# Substitutions in a nanobody designed against an Mth938-like protein

The target was an Mth938-like domain-containing protein from Alphaproteobacteria.

Target sequence: MDITPLIPSGRQIVKGYGDGGFTISGIRWEGSVLVLPDRTQSWGVTELSQVTEESLSPILNLAERPRLLLLGCGQRMALVPAALRMALRQAGITLELMDTGGACRTYNVLVSEERSVAAALIAV

Starting nanobody, numbered sequentially: QLQLVESGGGLVQAGGSMRLSCAASGSSSISLQGWHRQAPGKQRELVAAILRSYIDYDDSVKGRFTISRDNTKNTVYLQMNSLKVEDTAVYYCARLMFGDDFKMYWGQGTQVTVSS

Predicted starting complex, target first:
């Protein structure tokens, strides 16, 4: 019996957030996460001031980069350096900031409509 | 509570143009806004979305439709040009509200019919 090749991971959906983590596609994640087109991974960022081009390298290193990156920046809106926005824009990525809850909801709506979106979510 | 009211639909000849409007009352929050459509026997599909500087279109309408907004009127528009019979559908505006209730709000829909 031949074993078929592994099918790429399916669509990631954020089912819950809070208590310092997320529930994504049936898996509980403690701490911040990067939600990529076909997988989720831990993200070592706990507050917006720690977000850098390097901290977003898993997104920037994707073979097919998302057109939109939603940055969930915690409880409150904040600003990011213009240089970071420029670096992402040069990579073809529009950066939009919002609180973490808004980012989760916006991400789910756009991914359910098959839009090219990823999320970087700071845990609350 | 947010209420969304669409207007501008109707009958139009193929190749024509139409502008839909979606006025919101009871809110001025910045949010994800968009237009969806549902043709007979089909699932509802996203047509266009706008979130601050991010704008996206379904491939079937790209280059023909333009989404825009006027924040002073709390209104989102969909300019539809070069209309095709396949664009016939009920068009709904939608808005995802941020804040405590994180709710998706929908208008009642407006019929767009494109005749050949």
């Amino acid at each position: 019996m031949d074993i078929t090749p592994l099918i790429p991971s399916g669509r990631q959906i954020v089912k819950g957030y809070g208590d310092g983590g997320f529930t994504i596609s049936g898996i509980r994640w403690e701490g911040s996460v990067l939600v990529l087109p076909d997988r989720t991974q831990s993200w070592g960022v706990t507050e917006l001031s720690q977000v850098t081009e390097e901290s977003l390298s898993p997104i920037l290193n994707l073979a097919e980069r998302p057109r939109l990156l939603l940055l969930g920046c915690g409880q409150r809106m904040a600003l990011v350096p213009a240089a970071l926005r420029m670096a992402l824009r040069q990579a073809g990525i529009t950066l939009e900031l919002m609180d973490t809850g808004g980012a989760c909801r916006t991400y789910n709506v756009l991914v359910s409509e098959e839009r090219s979106v990823a999320a970087a979510l700071i845990a609350v | 509570q947010l209420q969304l009211v669409e207007s501008g639909g109707g009958l139009v000849q193929a190749g024509g143009s139409m502008r839909l409007s979606c006025a919101a009352s009871g809110s001025s929050s910045i949010s994800l806004q968009g237009w969806h459509r549902q043709a007979p026997g089909k699932q509802r599909e996203l047509v266009a979305a706008i979130l601050r500087s991010y704008i996206d279109y379904d491939d079937s309408v790209k280059g023909r439709f333009t989404i825009s907004r006027d924040n002073t009127k709390n209104t989102v528009y969909l300019q539809m040009n070069s209309l095709k019979v396949e664009d016939t559908a009920v068009y709904y505006c939608a808005r995802l509200m941020f804040g405590d209730d994180f709710k998706m709000y929908w208008g009642q829909g407006t019929q767009v019919t494109v005749s050949s």

All structures and binding outcomes described here were computationally predicted rather than measured.

## 1. Positions 54 and 104

The mutant taking binder tyrosine 54 to tryptophan and methionine 104 to arginine was predicted to outperform the starting design, and became the incumbent. In CDR2, the larger ring kept target Leu68 and reached Thr94, Leu110 and Arg115, although a backbone hydrogen bond to Glu96 disappeared. In CDR3, position 104 exchanged packing on target Val109 for a salt bridge with Glu113. Either substitution could have supplied the gain.

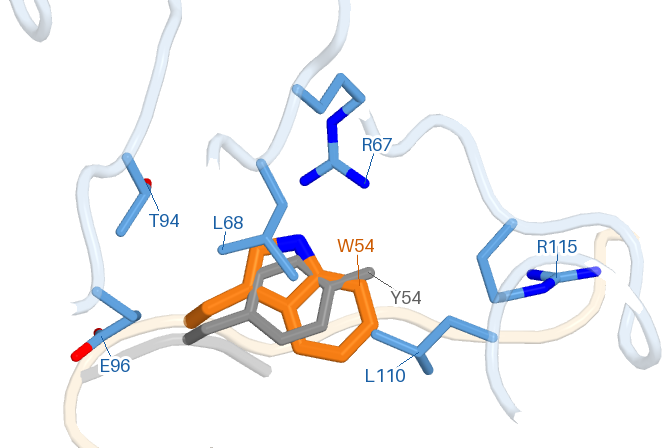
Tyrosine 54 (gray) to tryptophan (orange), with target residues including Leu68, Thr94, Leu110 and Arg115 (blue). Dashes in these pictures mark polar contacts in a single prediction; the text follows the consensus of the predictions, so the two can differ.

## 2. Positions 32 and 52

With leucine 32 to tryptophan and arginine 52 to lysine, the modelled complex seemed far more loosely bound than the incumbent's. In CDR1, tryptophan met only target Leu110, as leucine had. In CDR2, lysine still hydrogen-bonded to the target's Leu97 backbone but lost the Glu96 salt bridge, suggesting that charge alone did not reproduce arginine's geometry.

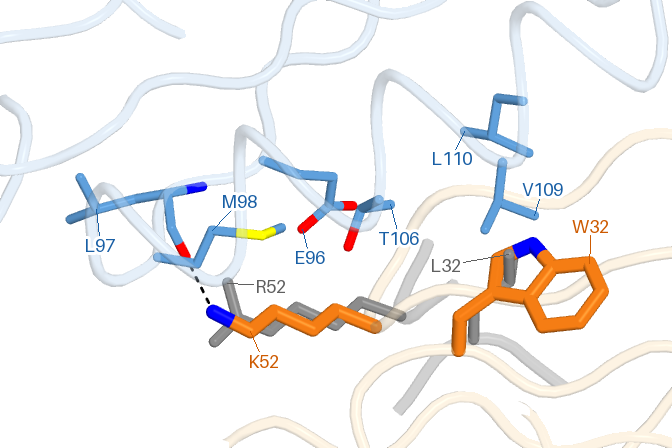
Arginine 52 to lysine and leucine 32 to tryptophan, near target Glu96, Leu97 and Leu110.

## 3. Positions 32 and 55

Modelling leucine 32 to phenylalanine with isoleucine 55 to leucine indicated greatly impaired binding. The ring added target Thr106 and Val109, but the pose shifted, and binder positions 55 and 57 lost backbone hydrogen bonds to target Arg67 and Arg115. Extra local packing may have come at CDR2's expense.

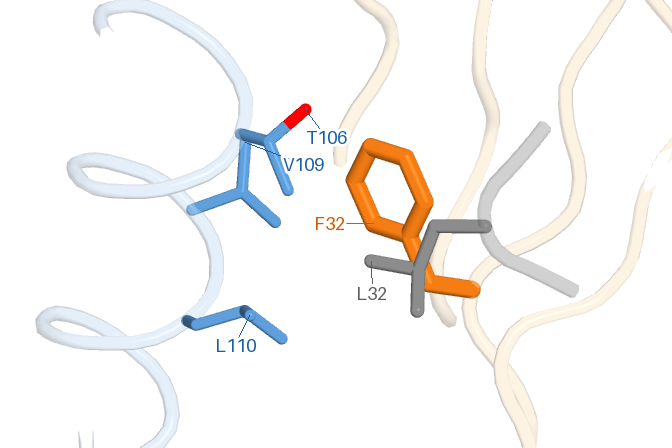
Leucine 32 to phenylalanine, beside target Thr106, Val109 and Leu110.

## 4. Positions 98 and 104

Predicted binding for phenylalanine 98 to leucine with arginine 104 to asparagine was severely impaired. Leucine only grazed target Met98 and Thr106, where the CDR3 ring had rested, while the short, neutral asparagine gave up the salt bridge to target Glu113.

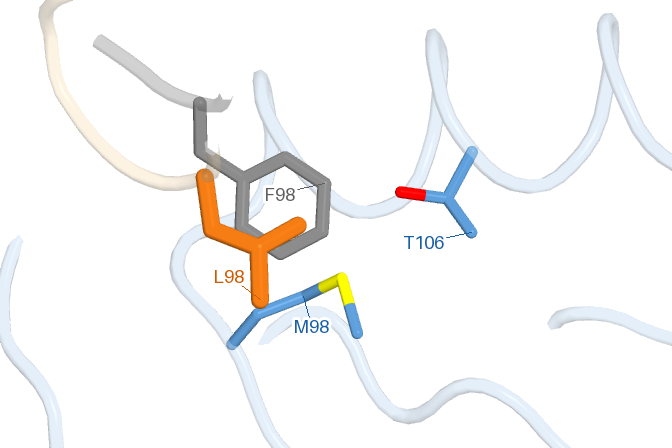
Phenylalanine 98 to leucine, beside target Met98 and Thr106.

## 5. Positions 99 and 100

Once glycine 99 was changed to serine and aspartate 100 to alanine, the computed interaction was strengthened, and both substitutions were retained. Neither new CDR3 residue steadily touched the target, and glycine's backbone hydrogen bond to target Arg105 was lost. Binder Leu32 regained target Val109, but the contacts did not clearly explain the improvement.

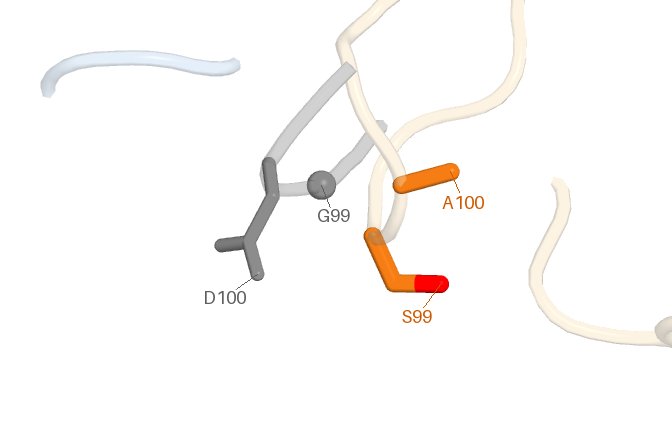
Glycine 99 to serine and aspartate 100 to alanine, with no target residue close enough to draw.

## 6. Positions 55 and 58

The mutant combining isoleucine 55 to valine and aspartate 58 to glutamate was predicted to perform on par with the incumbent, which was kept. Before and after, these CDR2 positions merely brushed target Arg67 and Arg115, respectively, so conservative changes probably had little to disturb.

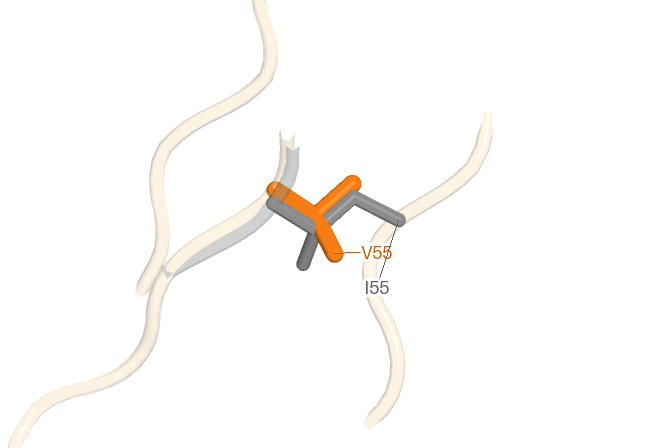
Isoleucine 55 to valine, with no target residue close enough to draw.

## 7. Positions 56 and 104

With aspartate 56 to tyrosine and arginine 104 to glutamate, the modelled complex seemed much more loosely bound, and its pose was uncertain. Asp56 in CDR2 had formed salt bridges with target Arg67 and Arg115. Removing that charge, while putting an acid where the binder had faced target Glu113, plausibly spoiled both pairings.

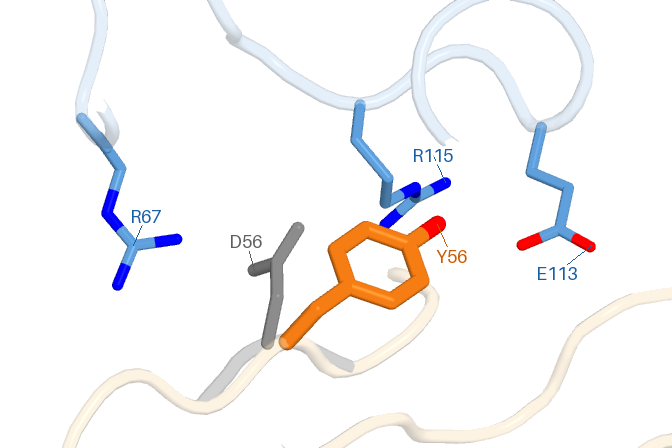
Aspartate 56 to tyrosine, overlaid on the incumbent's pose, with target Arg67, Glu113 and Arg115.

## 8. Positions 56 and 57

Modelling aspartate 56 to glycine with tyrosine 57 to leucine indicated severely impaired binding, without a reliable pose. Glycine offered the two target arginines no counter-charge. Binder Tyr57 had bonded to target Arg115 through its backbone, leaving the role of its side chain unclear.

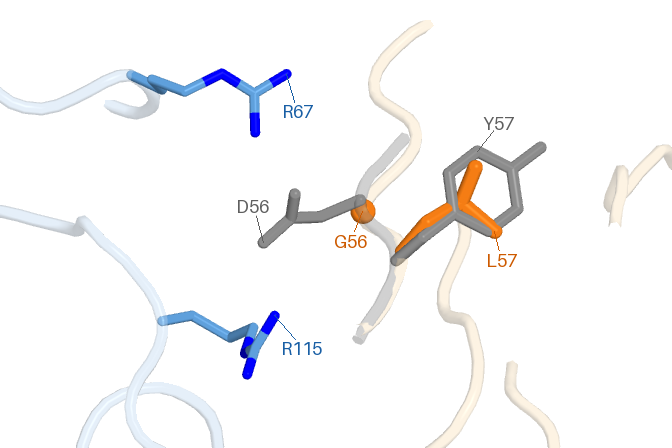
Aspartate 56 to glycine and tyrosine 57 to leucine, overlaid on the incumbent's pose, with target Arg67 and Arg115.

## 9. Positions 98 and 102

Predicted binding for phenylalanine 98 to valine with phenylalanine 102 to tyrosine was improved, making this mutant the incumbent. Valine kept target Met98 but released Gly102. The CDR3 tyrosine retained target Gly101 and Arg105, added packing against Asp99 and Gly102, and hydrogen-bonded to Asp99 and, through its backbone, Arg105. Its hydroxyl probably suited this polar patch, although neither substitution was tested alone.

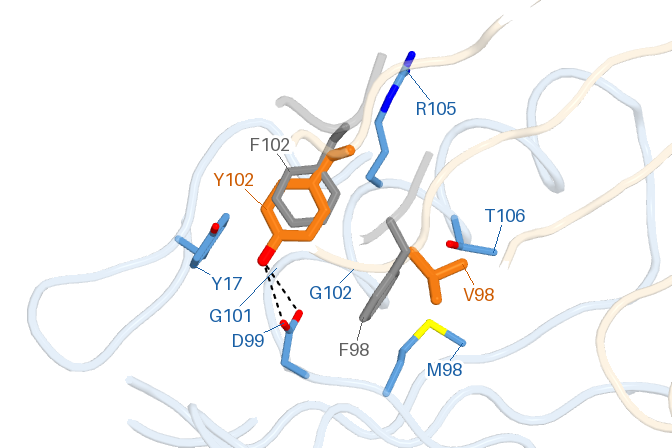
Phenylalanine 102 to tyrosine and phenylalanine 98 to valine, near target Met98, Asp99, Gly101, Gly102 and Arg105.

## 10. Positions 56 and 99

Once aspartate 56 was changed to lysine and serine 99 to isoleucine, the computed interaction was badly undermined, and the nanobody could not be placed confidently. Serine had scarcely reached target Asp99, so the likelier cause was a positive charge replacing the partner of target Arg67 and Arg115.

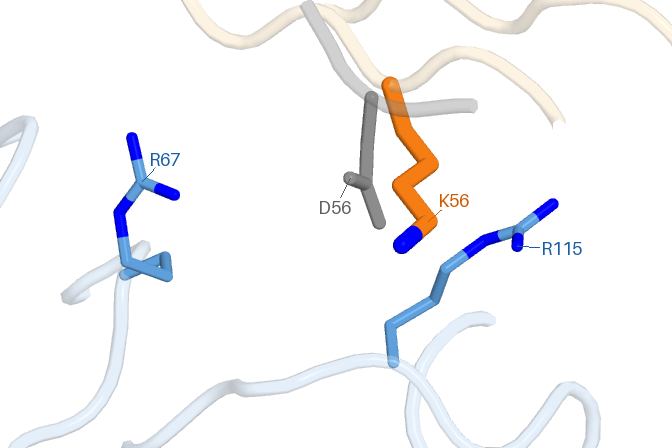
Aspartate 56 to lysine, with target Arg67 and Arg115.

## 11. Positions 33 and 102

The mutant carrying glutamine 33 to methionine and tyrosine 102 to glycine was predicted to perform far worse than the incumbent. Position 33 in CDR1 made no stable target contact in either form. All of tyrosine's contacts vanished, and binder Leu96 lost target Arg105, Thr106 and Val109, suggesting a wider loosening of CDR3.

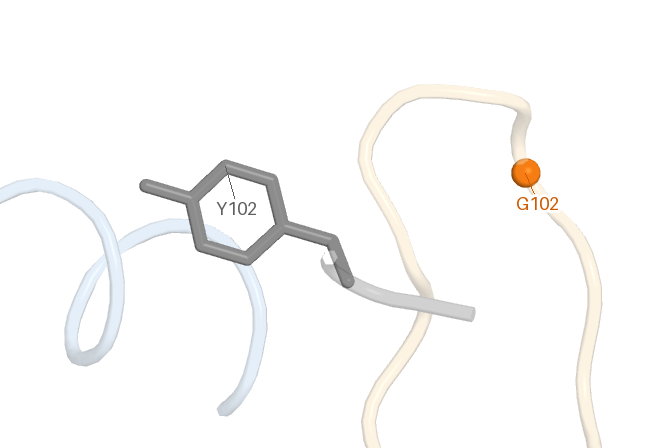
Tyrosine 102 to glycine, with the incumbent overlaid on the new pose and no target residue close enough to draw.

## 12. Positions 54 and 96

With tryptophan 54 to tyrosine and leucine 96 to lysine, the modelled complex seemed far more loosely bound. The smaller ring lost target Thr94 and Leu110, while lysine left target Arg105 and Thr106 to bond with Ser112 and Glu113. The pose shifted, and binder framework residues His36 and Leu46 lost contacts, apparently without adequate compensation from lysine's new salt bridge.

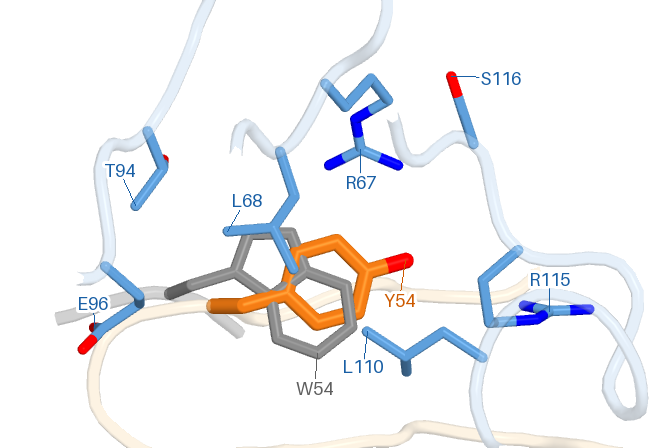
Tryptophan 54 to tyrosine, near target Leu68, Thr94, Leu110 and Arg115.

## 13. Positions 32 and 99

Modelling leucine 32 to isoleucine with serine 99 to glycine indicated greatly impaired binding. Isoleucine added target Thr106, and glycine recovered its backbone hydrogen bond to target Arg105. However, binder Leu96 lost target Arg105 and Thr106, and binder Val98 lost target Met98. This exchange did not readily explain so large a decline.

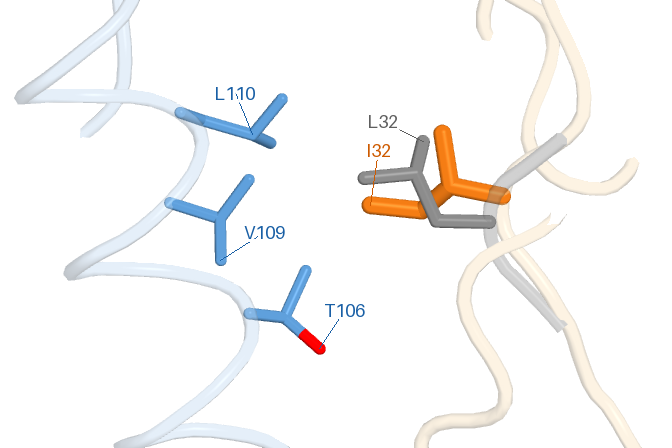
Leucine 32 to isoleucine, beside target Thr106, Val109 and Leu110.

## 14. Positions 53 and 54

Predicted binding for serine 53 to histidine with tryptophan 54 to asparagine was impaired. The nanobody adopted a different pose, with histidine skimming target Glu113 and asparagine hydrogen-bonding to it. Losing serine's hydrogen bonds to target Glu96 and tryptophan's broad packing probably unseated CDR2.

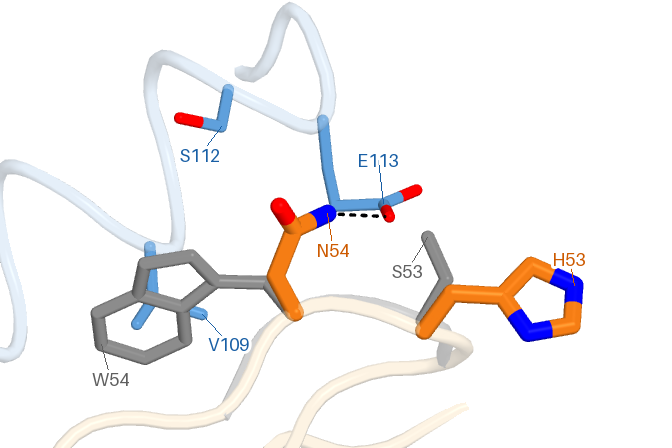
Tryptophan 54 to asparagine and serine 53 to histidine, with the incumbent overlaid on the new pose near target Val109, Ser112 and Glu113.

## 15. Positions 51 and 56

Once leucine 51 was changed to asparagine and aspartate 56 to tryptophan, the computed interaction was severely undermined, and no dependable pose emerged. Leu51 in CDR2 had rested against target Glu96. Its replacement may have contributed, but the result resembled every earlier removal of the binder's Asp56.

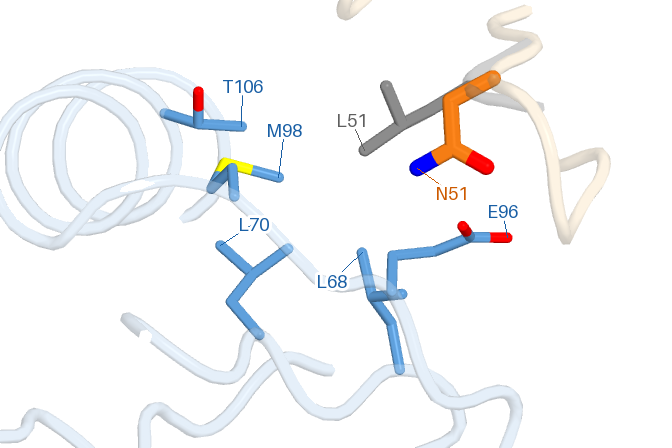
Leucine 51 to asparagine, overlaid on the incumbent's pose, near target Leu68, Leu70, Glu96 and Met98.

## 16. Positions 33 and 102

The mutant pairing glutamine 33 to glutamate with tyrosine 102 to glycine was predicted to roughly match the incumbent, and was not retained. Position 33 again lacked steady contact, and glycine only grazed target Arg105. New contacts from binder Val98 to target Gly102 and Arg105 may have compensated, and binder Leu96 lost less than in mutant 11. Tyrosine thus appeared dispensable in this setting.

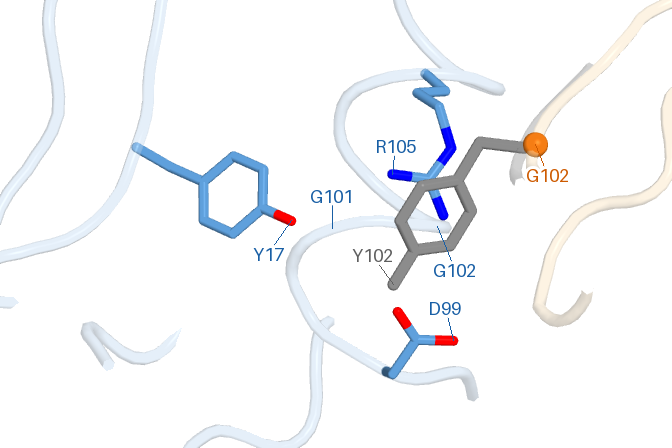
Tyrosine 102 to glycine, near target Asp99, Gly101, Gly102 and Arg105.

## 17. Positions 52 and 98

With arginine 52 to glutamine and valine 98 to tyrosine, the modelled complex seemed more loosely bound. Tyrosine kept target Met98, reached Gly102 and hydrogen-bonded to Thr106. Neutral glutamine, however, surrendered the salt bridge to target Glu96 and the hydrogen bond to Leu97, losses that perhaps outweighed those gains.

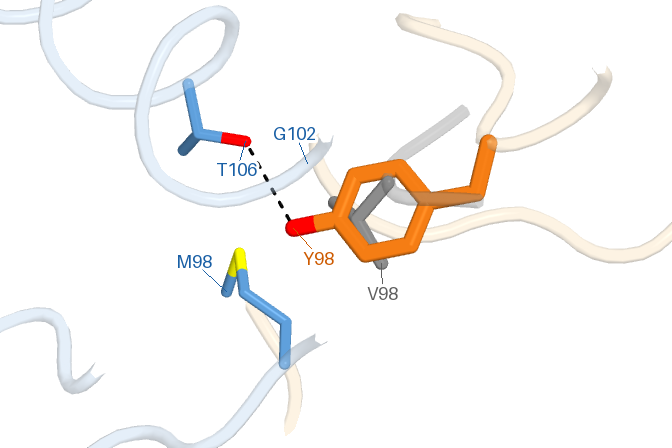
Valine 98 to tyrosine, beside target Met98, Gly102 and Thr106.

## 18. Positions 102 and 104

Modelling tyrosine 102 to glycine with arginine 104 to serine indicated impaired binding. Tyrosine's packing disappeared, and target Glu113 lost both its salt bridge and its hydrogen bond from binder His36. Since glycine had once been tolerated, arginine's removal plausibly contributed.

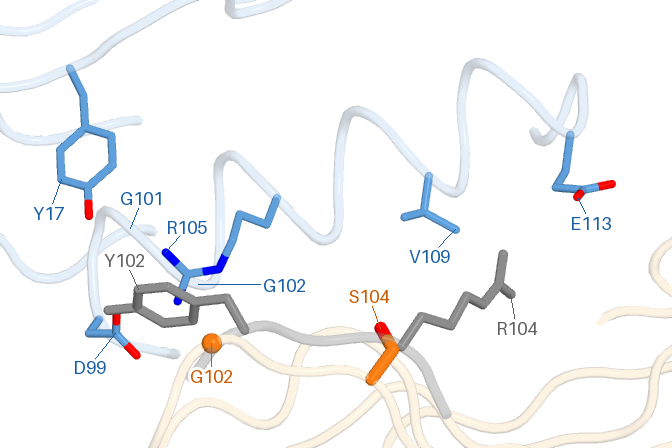
Tyrosine 102 to glycine and arginine 104 to serine, near target Asp99, Arg105, Val109 and Glu113.

## The final design and the target's preferences

Mutant 9 was the best overall, with far better predicted binding than the start. Its accumulated substitutions gave it Trp54, Val98, Ser99, Ala100, Tyr102 and Arg104.

Final nanobody: QLQLVESGGGLVQAGGSMRLSCAASGSSSISLQGWHRQAPGKQRELVAAILRSWIDYDDSVKGRFTISRDNTKNTVYLQMNSLKVEDTAVYYCARLMVSADYKRYWGQGTQVTVSS

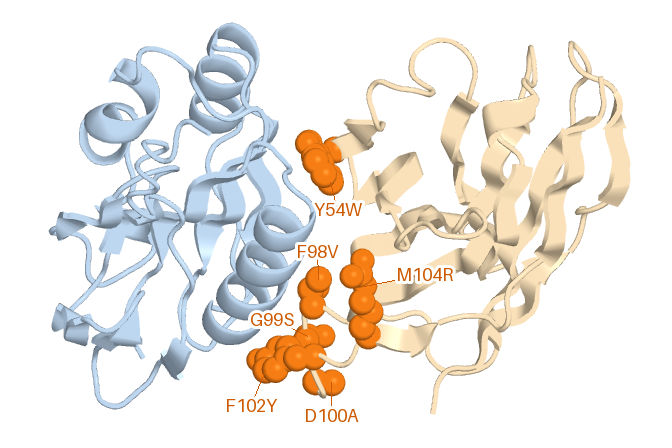
The final complex, with the target pale blue, the binder pale orange and the substituted side chains as orange spheres.

The predictions favored complementary charges on the binder: an acid at 56 for target Arg67 and Arg115, and arginines at 52 and 104 for target Glu96 and Glu113, respectively. The preferred interface also had a small hydrogen-bonding residue at 53 for target Glu96, and a large aromatic at 54 spanning target Leu68, Thr94, Leu110 and Arg115. Binder leucines 32 and 96 covered the target helix from Arg105 to Leu110, a hydrophobic residue at 98 met target Met98, and tyrosine at 102 reached target Asp99, though it was not always needed.

Because substitutions came in pairs, these individual preferences remained inferences. The predictions argued most consistently against replacing binder Asp56 or Leu32, and also disfavored removing either arginine, shrinking Trp54 or placing lysine at 96, even when new contacts appeared in exchange.